Target, a bacterial DUF4258 domain-containing protein: MNYDTIRQCVQGCRFTDHARREMETEPLGRISVDEILGVLDSGGIIEEYPDDGPYPSCLIFGRTQEGRPLHVVCAPVVDEGRLIIITVYQPDPARWEADWRRRKVR

Starting nanobody, numbered sequentially along the chain: QVQLQESGGGLVQPGGSLRLSCAASGFTLSSYSMYWVRQAPEKGLEWVSTISSDRNTTYYKDSVKGRFTVSRDNAKNTLYLQMNSLKPEDAAQYYCATLETKGDVRYAYRGQGTQVTVSS

Modelled complex:
């Protein structure tokens, strides 16, 4: 999966109920749709989940226009031109290295 | 029991400075990543700054970079936010926070907040 696949599907972006709840309840501040779209536009894939069903998914890291680090789990459905937003959160420095791309071992 | 108490807010003119404090009790502040968040009237909660548990890594919202500095004093178990060159858009209730994850759930511990008002 490459980032051009994400870009192909982003105009058909849809949010799961889980993703919407995560956006509203993010402990470090609500995550807006505009923030997520900015991350999708400028971010990069940092992990892939090819065994996810019904569609393979990936983890994207990016920063909002205000510099907020976000992680977005999404699944492109190329045949339908849709991007399903599965989960979104601000990464915790207790679990992620300073680049927000590499997981801490512990 | 974890408790956080913010102080140091007030009224300041644009371009002015304030130093916020966050006194922690019930845990060792330096062992946890700590956050400053803020909430303006009619707006949602907004992340401002992070200081990681390794005490050398700080992160800032871009609009406050170069103006705000997060730090901590381990002997006093206290977190600080030095705010310089304050702008009207910085006016908000400011909270310090820490996060704990239990299972799949993330919990935020925040104090009552301290009000920062910037008026021309």
């Amino acid at each position: 999966m490459n980032y051009d696949t994400i870009r192909q599907c982003v105009q058909g972006c849809r949010f799961t109920d889980h993703a919407r709840r995560e956006m509203e309840t993010e402990p470090l501040g609500r995550i807006s749709v505009d923030e997520i779209l900015g991350v999708l536009d400028s971010g990069g894939i940092i992990e892939e989940y090819p065994d996810d069903g019904p569609y393979p998914s990936c983890l994207i890291f990016g920063r909002t226009q205000e510099g907020r680090p976000l992680h977005v789990v999404c699944a492109p459905v190329v045949d339908e031109g849709r991007l399903i937003i599965i989960t979104v959160y601000q990464p915790d420095p207790a679990r992620w290295e300073a680049d927000w791309r590499r997981r801490k071992v512990r | 029991q974890v408790q956080l108490q913010e102080s140091g807010g007030g009224l300041v003119q644009p371009g002015g400075s304030l130093r916020l404090s966050c006194a922690a009790s019930g845990f060792t502040l330096s062992s946890y990543s700590m956050y400053w968040v803020r909430q303006a009237p009619e707006k949602g909660l907004e992340w401002v700054s992070t200081i990681s548990s390794d005490r050398n890594t700080t992160y800032y919202k871009d609009s406050v970079k170069g103006r705000f500095t997060v730090s901590r004093d381990n002997a006093k178990n206290t977190l600080y936010l030095q705010m310089n060159s304050l702008k009207p858009e910085d006016a908000a209730q400011y909270y310090c926070a820490t996060l704990e994850t239990k299972g799949d759930v993330r919990y935020a511990y925040r104090g009552q907040g301290t009000q920062v008002t910037v008026s021309s």

All structures, and all gains, losses and neutral effects, are computed estimates rather than measurements.

## Trial 1: T101Y

T101, in the binder's CDR3 loop, only grazes target R95. Swapping it for tyrosine is predicted to improve binding greatly, and the variant becomes the baseline.

Y101 hydrogen-bonds to target D92 and lies against D92, A94 and R95. Binder S33 and S52 also reach target P93, although binder Y35 loses its hydrogen bond to D92. The ring probably covers a stretch of target loop that threonine is too short to span, while its hydroxyl suits the carboxylate.

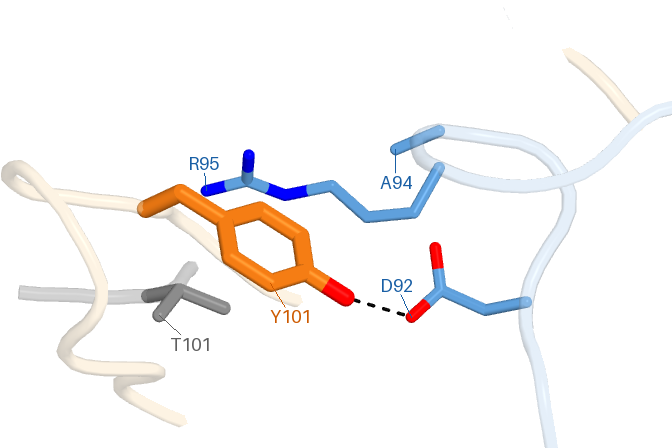
T101Y beside target D92, A94 and R95, with the old side chain gray, the new one orange and target residues blue. Dashes in these pictures mark polar contacts in a single prediction; the text goes by what most predictions agree on, which may be fewer bonds.

## Trial 2: S31N+S53K+Y101T

Binder S31 in CDR1 and S53 in CDR2 have no lasting contacts, whereas Y101 engages target D92, A94 and R95. The variant underperforms badly in silico and is dropped.

It cannot be placed reliably on the target. Undoing the tyrosine is the likeliest cause, though the other swaps may contribute.

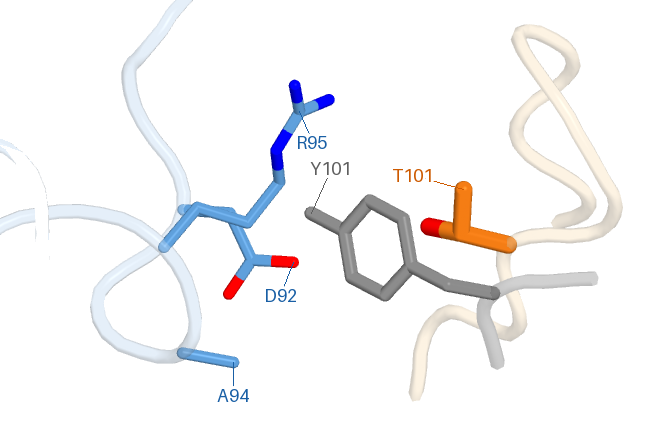
Y101T with target D92, A94 and R95.

## Trial 3: Y32N+Y107K

Neither binder Y32 in CDR1 nor Y107 in CDR3 consistently touches the target. Replacing both is expected to help, and the pair joins the baseline.

The new residues also stay clear of the target, and a salt bridge from binder D54 to target K104 disappears. The contacts do not explain the gain.

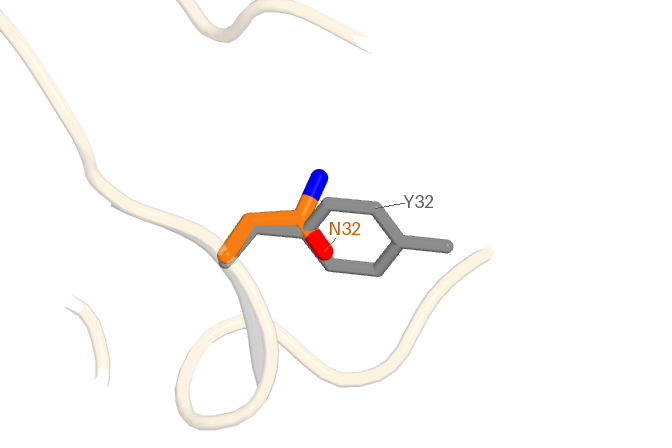
Y32N, with no target residue near enough to draw.

## Trial 4: R55G

Binder R55 sits in CDR2 without a regular partner on the target. Removing its side chain leaves predicted binding about the same, so the baseline keeps arginine.

G55 finds no partner either, which suggests that the side chain is dispensable. Elsewhere, binder S33 gains a hydrogen bond to target D92, and binder S52 leaves target P93.

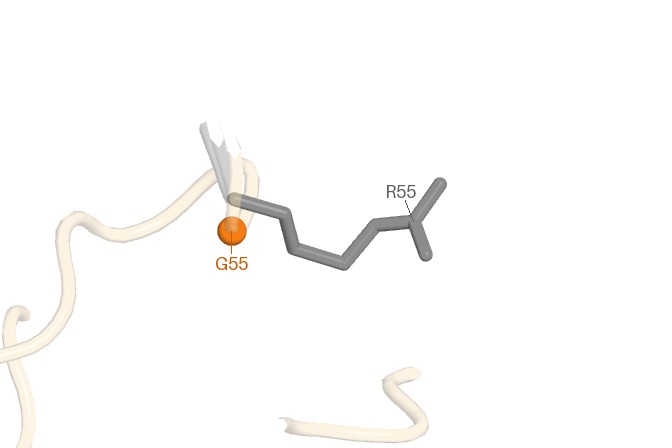
R55G, with no target residue within drawing range.

## Trial 5: S52D+Y59V+G103K

In CDR2, S52 rests on target P93 and Y59 on target W100, while G103 in CDR3 makes a backbone hydrogen bond to target R95. By the model, this variant is far less likely to bind, and it is discarded.

D52 still meets P93, but V59 only brushes target R63 and W100, and K103 loses the hydrogen bond. Lost aromatic packing, a charge beside proline and a less flexible CDR3 are all plausible costs.

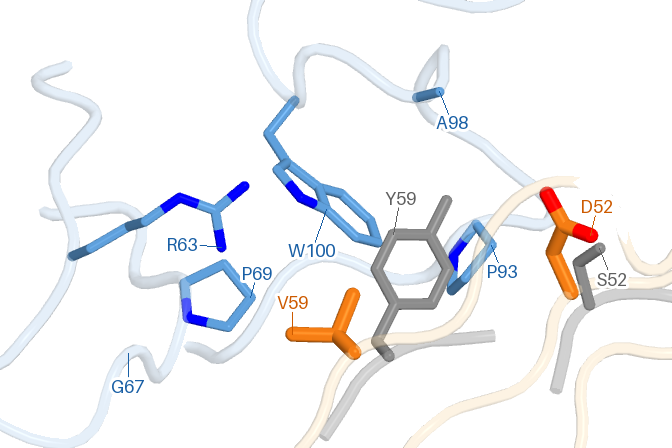
Y59V and S52D among target R63, G67, P69, P93, A98 and W100.

## Trial 6: T50I+S52I+Y101V

CDR2 residues T50 and S52 both touch target P93, and binder Y101 hydrogen-bonds to target D92. Making all three aliphatic is expected to reduce affinity sharply, so the baseline stands.

Both isoleucines reach target W100, but only I52 retains P93. V101 touches target D92 and R95, without the hydrogen bond or the contact with A94. The added hydrophobic contact apparently cannot replace what the polar groups and the ring provide.

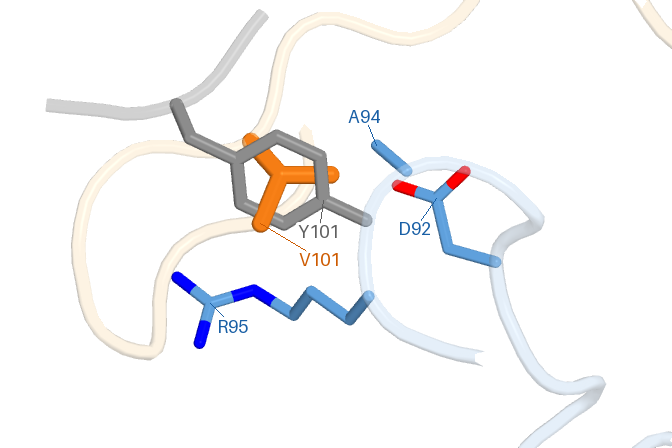
Y101V next to target D92, A94 and R95.

## Trial 7: R106N

Binder R106, in CDR3, forms salt bridges with target E26 and D92 and leans on P27. Asparagine here is predicted to impair binding severely and is not kept.

N106 makes only glancing contact with P27, and both bridges vanish. The backbone hydrogen bond between binder L45 and target R30 also goes. This acidic patch seems to need a long, positively charged partner.

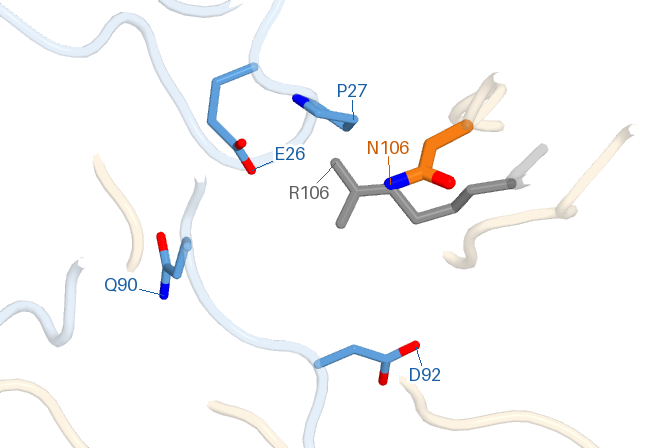
R106N with target E26, P27, Q90 and D92.

## Trial 8: R106Y

The same arginine, paired with target E26 and D92, now becomes tyrosine. The swap is expected to hurt greatly, and arginine stays.

Y106 preserves the packing against target P27 but neither salt bridge. A new bridge from binder D104 to the target's own R106 does not compensate. Together with trial 7, this suggests that bulk cannot substitute for charge.

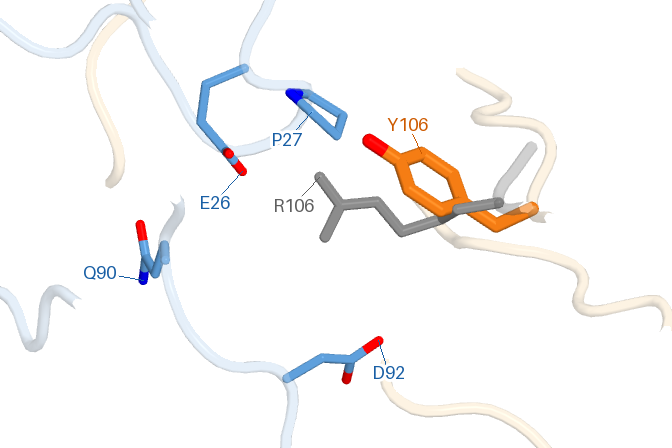
R106Y with target E26, P27, Q90 and D92.

## Trial 9: S33N+Y101T

S33 in CDR1 sits against target P93, and binder Y101 covers target D92, A94 and R95. The pair of swaps underperforms in silico and is set aside.

N33 keeps the P93 contact, whereas T101 retains just a faint touch on R95. The loss therefore probably comes from position 101, mirroring trial 1.

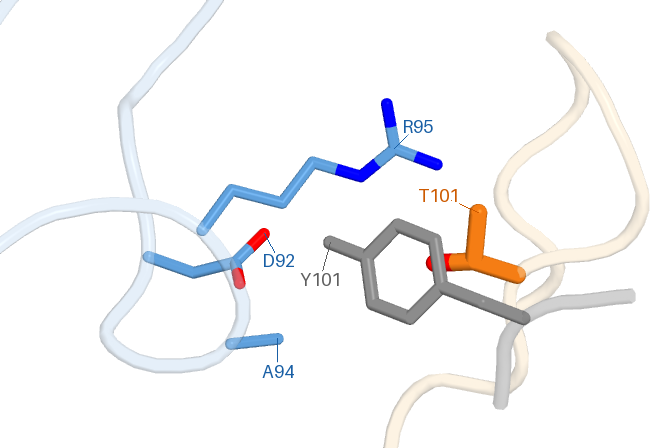
Y101T near target D92, A94 and R95.

## Trial 10: S52W+A108I

Each of these small binder residues meets a target proline: S52 touches P93, and A108 in CDR3 touches P27. Enlarging both makes binding much less likely, by the model, and neither swap is retained.

No dependable binding geometry emerges. Crowding against the rigid prolines is plausible, but either position could be responsible.

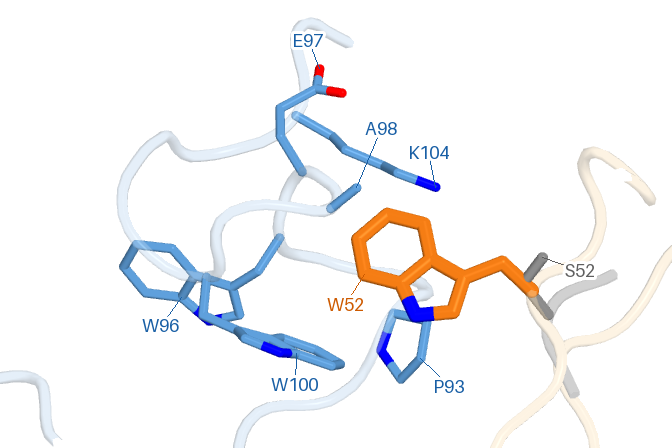
S52W among target P93, W96, E97, A98, W100 and K104.

## Trial 11: L99V+G103W+R106K

In CDR3, L99 touches target P27 and D92, G103 hydrogen-bonds to target R95, and R106 bridges target E26 and D92. The combination is expected to reduce affinity, leaving the baseline unchanged.

V99 keeps only P27, and W103 loses the bond to R95. K106 pairs with target E22 and E26 but no longer D92. Preserving the positive charge may explain why the penalty is milder than in trials 7 and 8, although the lysine is not tested alone.

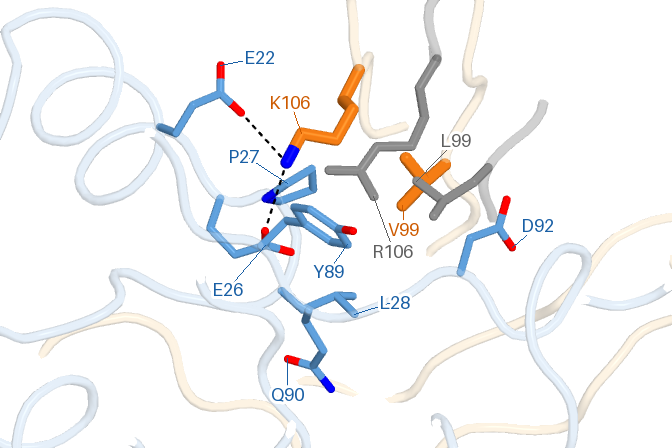
R106K and L99V with target residues including E22, E26, P27, L28 and D92.

## Trial 12: S31K+T57N+L99F

Binder S31 and the CDR2 residue T57 lack persistent contacts, while L99 lies against target P27 and D92. This variant outperforms the baseline in silico, and all three swaps are carried forward.

F99 rests on target P27 and L28, N57 skims target A98, and K31 remains free. Binder W47 gains contact with L28 and binder S33 hydrogen-bonds to D92, while losses include the backbone bond from binder L45 to target R30. A larger hydrophobic face on P27 and L28 is the likeliest benefit, though the swaps are not separated.

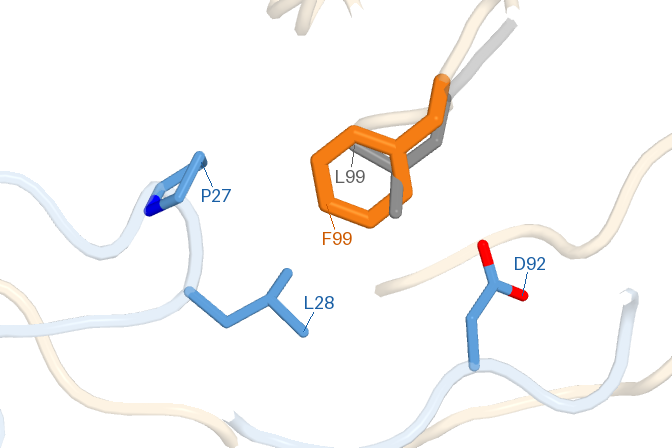
L99F beside target P27, L28 and D92.

## Trial 13: N32Y+N56D+F99L

Binder N32 and the CDR2 residue N56 have no regular target partners, whereas F99 covers target P27 and L28. These swaps are predicted to impair binding and are not adopted.

L99 touches P27 but misses L28, and neither Y32 nor D56 engages the target. Binder S33 and Y35 also lose the hydrogen bonds they make to target D92 in the baseline. This supports a role for phenylalanine without excluding a cost from the other swaps.

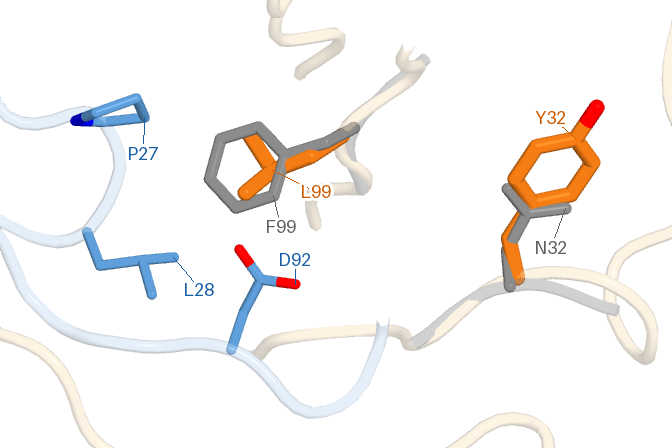
F99L and N32Y with target P27, L28 and D92.

## Trial 14: S52F+R55K+N57L

Within CDR2, S52 touches target P93, R55 is unengaged, and N57 just reaches target A98. Changing all three is expected to hurt substantially, so the baseline holds.

F52 spreads over target P93, A98 and W100, while K55 and L57 behave like their predecessors. Binder S33 loses its hydrogen bond to target D92. The ring may disturb that neighbouring polar fit despite covering more of the target.

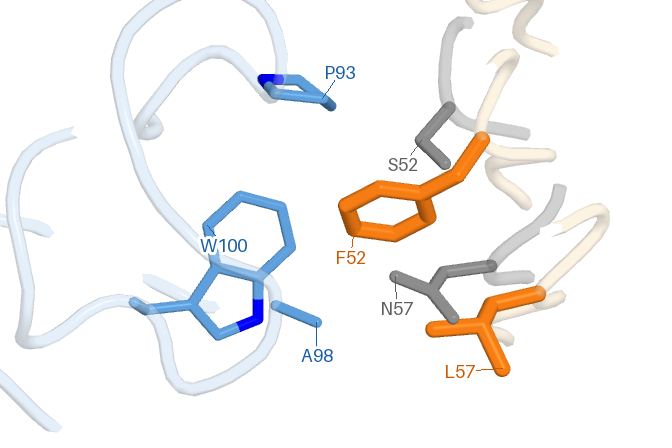
S52F and N57L near target P93, A98 and W100.

## Trial 15: N32Y+R55G

Neither binder N32 nor R55 has a stable hold on the target. Swapping both has essentially no effect on expected affinity, and the baseline is retained.

Y32 and G55 add no contacts, and binder S52 slips off target P93, as in trial 4. Because R55G alone is also neutral, position 32 appears to accept either residue. That points indirectly to Y107K as the useful swap in trial 3.

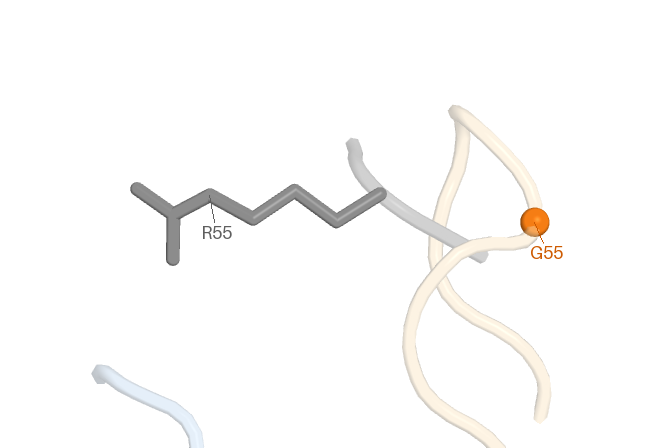
R55G with the old binder laid onto the new pose, and no target residue close enough to show.

## Trial 16: S33R+Y35G+D54Y

CDR1 residues S33 and Y35 both hydrogen-bond to target D92, and touch target P93 and L28 respectively. D54 in CDR2 has no consistent partner. By the model, the variant is far less likely to bind, and it is rejected.

Its position on the target is uncertain. Glycine presumably leaves a gap beside L28, and arginine may be too large for position 33 despite a charge that complements D92.

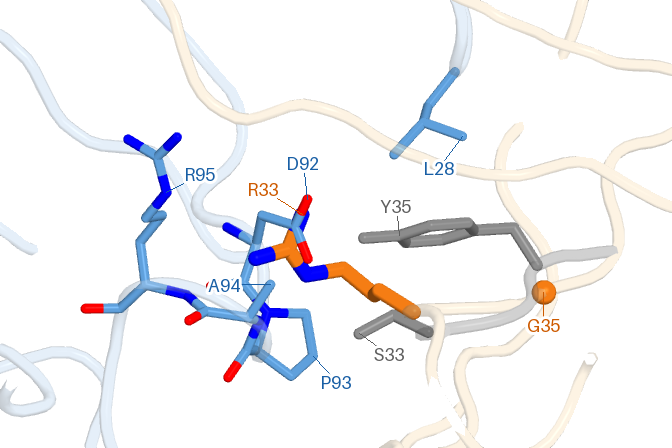
S33R and Y35G laid onto the earlier design's pose, with target L28, D92, P93, A94 and R95.

## Trial 17: F99H

Binder F99, which lies on target P27 and L28, becomes histidine. This single swap is predicted to impair binding heavily, so phenylalanine remains.

The model no longer settles on a trustworthy complex. Histidine keeps a flat ring but is polar, and variants carrying leucine or valine still dock. Hydrophobicity thus seems to matter more here than aromatic shape.

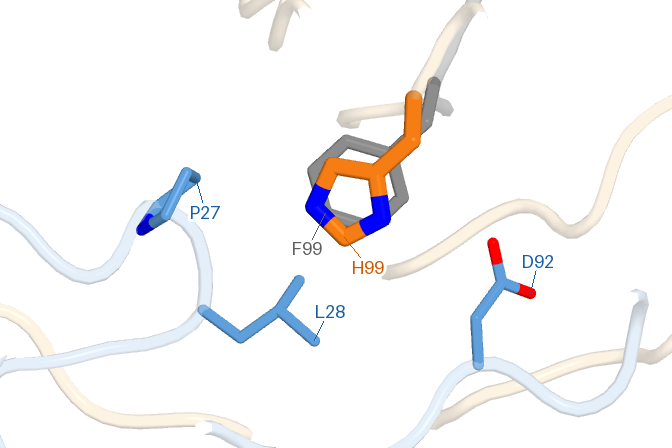
F99H beside target P27, L28 and D92.

## Trial 18: S52Q+D54S+Y101P

Binder S52 meets target P93, binder D54 is unengaged, and Y101 hydrogen-bonds to target D92 while resting on R95. The variant underperforms by a wide margin in silico and is dropped.

Its contacts cannot be assigned reliably. Proline removes the tyrosine's ring and hydroxyl and may distort CDR3, while glutamine may crowd P93.

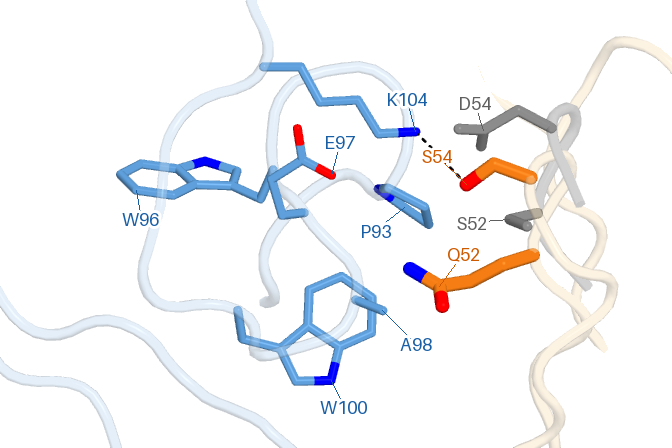
S52Q and D54S among target P93, W96, E97, A98, W100 and K104.

## Trial 19: S33T+R55Y+F99N

Binder S33 contacts target D92 and P93, binder R55 is free, and F99 covers target P27 and L28. The swaps are expected to reduce affinity steeply, and none is kept.

The predicted complex is too uncertain to interpret. As with histidine, a polar residue at position 99 is the leading suspect, though the other swaps may add to the loss.

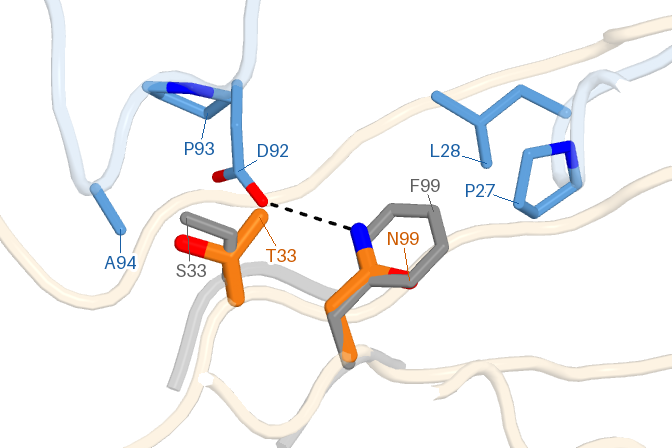
S33T and F99N with target P27, L28, D92, P93 and A94.

## Final design

The best design is the baseline from trial 12, which carries S31K+Y32N+T57N+L99F+T101Y+Y107K. It far outperforms the starting nanobody in silico, and its interface is predicted with confidence.

Final sequence: QVQLQESGGGLVQPGGSLRLSCAASGFTLSKNSMYWVRQAPEKGLEWVSTISSDRNNTYYKDSVKGRFTVSRDNAKNTLYLQMNSLKPEDAAQYYCATFEYKGDVRKAYRGQGTQVTVSS

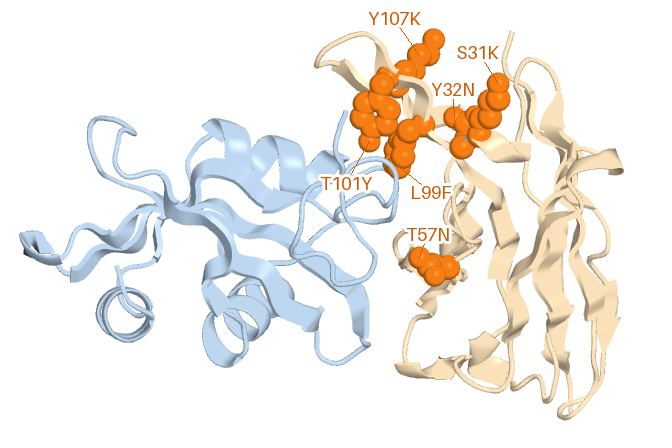
The whole final complex, with the target pale blue, the binder pale orange and side chains that differ from the start as orange spheres.

## What the predictions favor

Around target P27 and L28, the predictions favor hydrophobic binder side chains, with phenylalanine the best supported at position 99, alongside Y35, V37 and W47. The adjacent target E26 calls for a long, positive side chain at binder position 106, preferably arginine.

Along target D92 to R95, they favor tyrosine at binder position 101, with further hydroxyls from S33 and Y35 directed at D92. Small binder residues T50 and S52 sit against target P93, and aromatic Y59 covers target A98 and W100. The binder framework adds backbone hydrogen bonds from W47 to target L28 and from D62 to target E66, plus a salt bridge from K61 to E66, although no trial varies these.

The clearest things to avoid in the binder are polarity at 99, loss of charge at 106 and loss of the tyrosine at 101. Enlarging S52 or replacing G103 also accompanies poorer predicted binding every time, though always in combination with other swaps.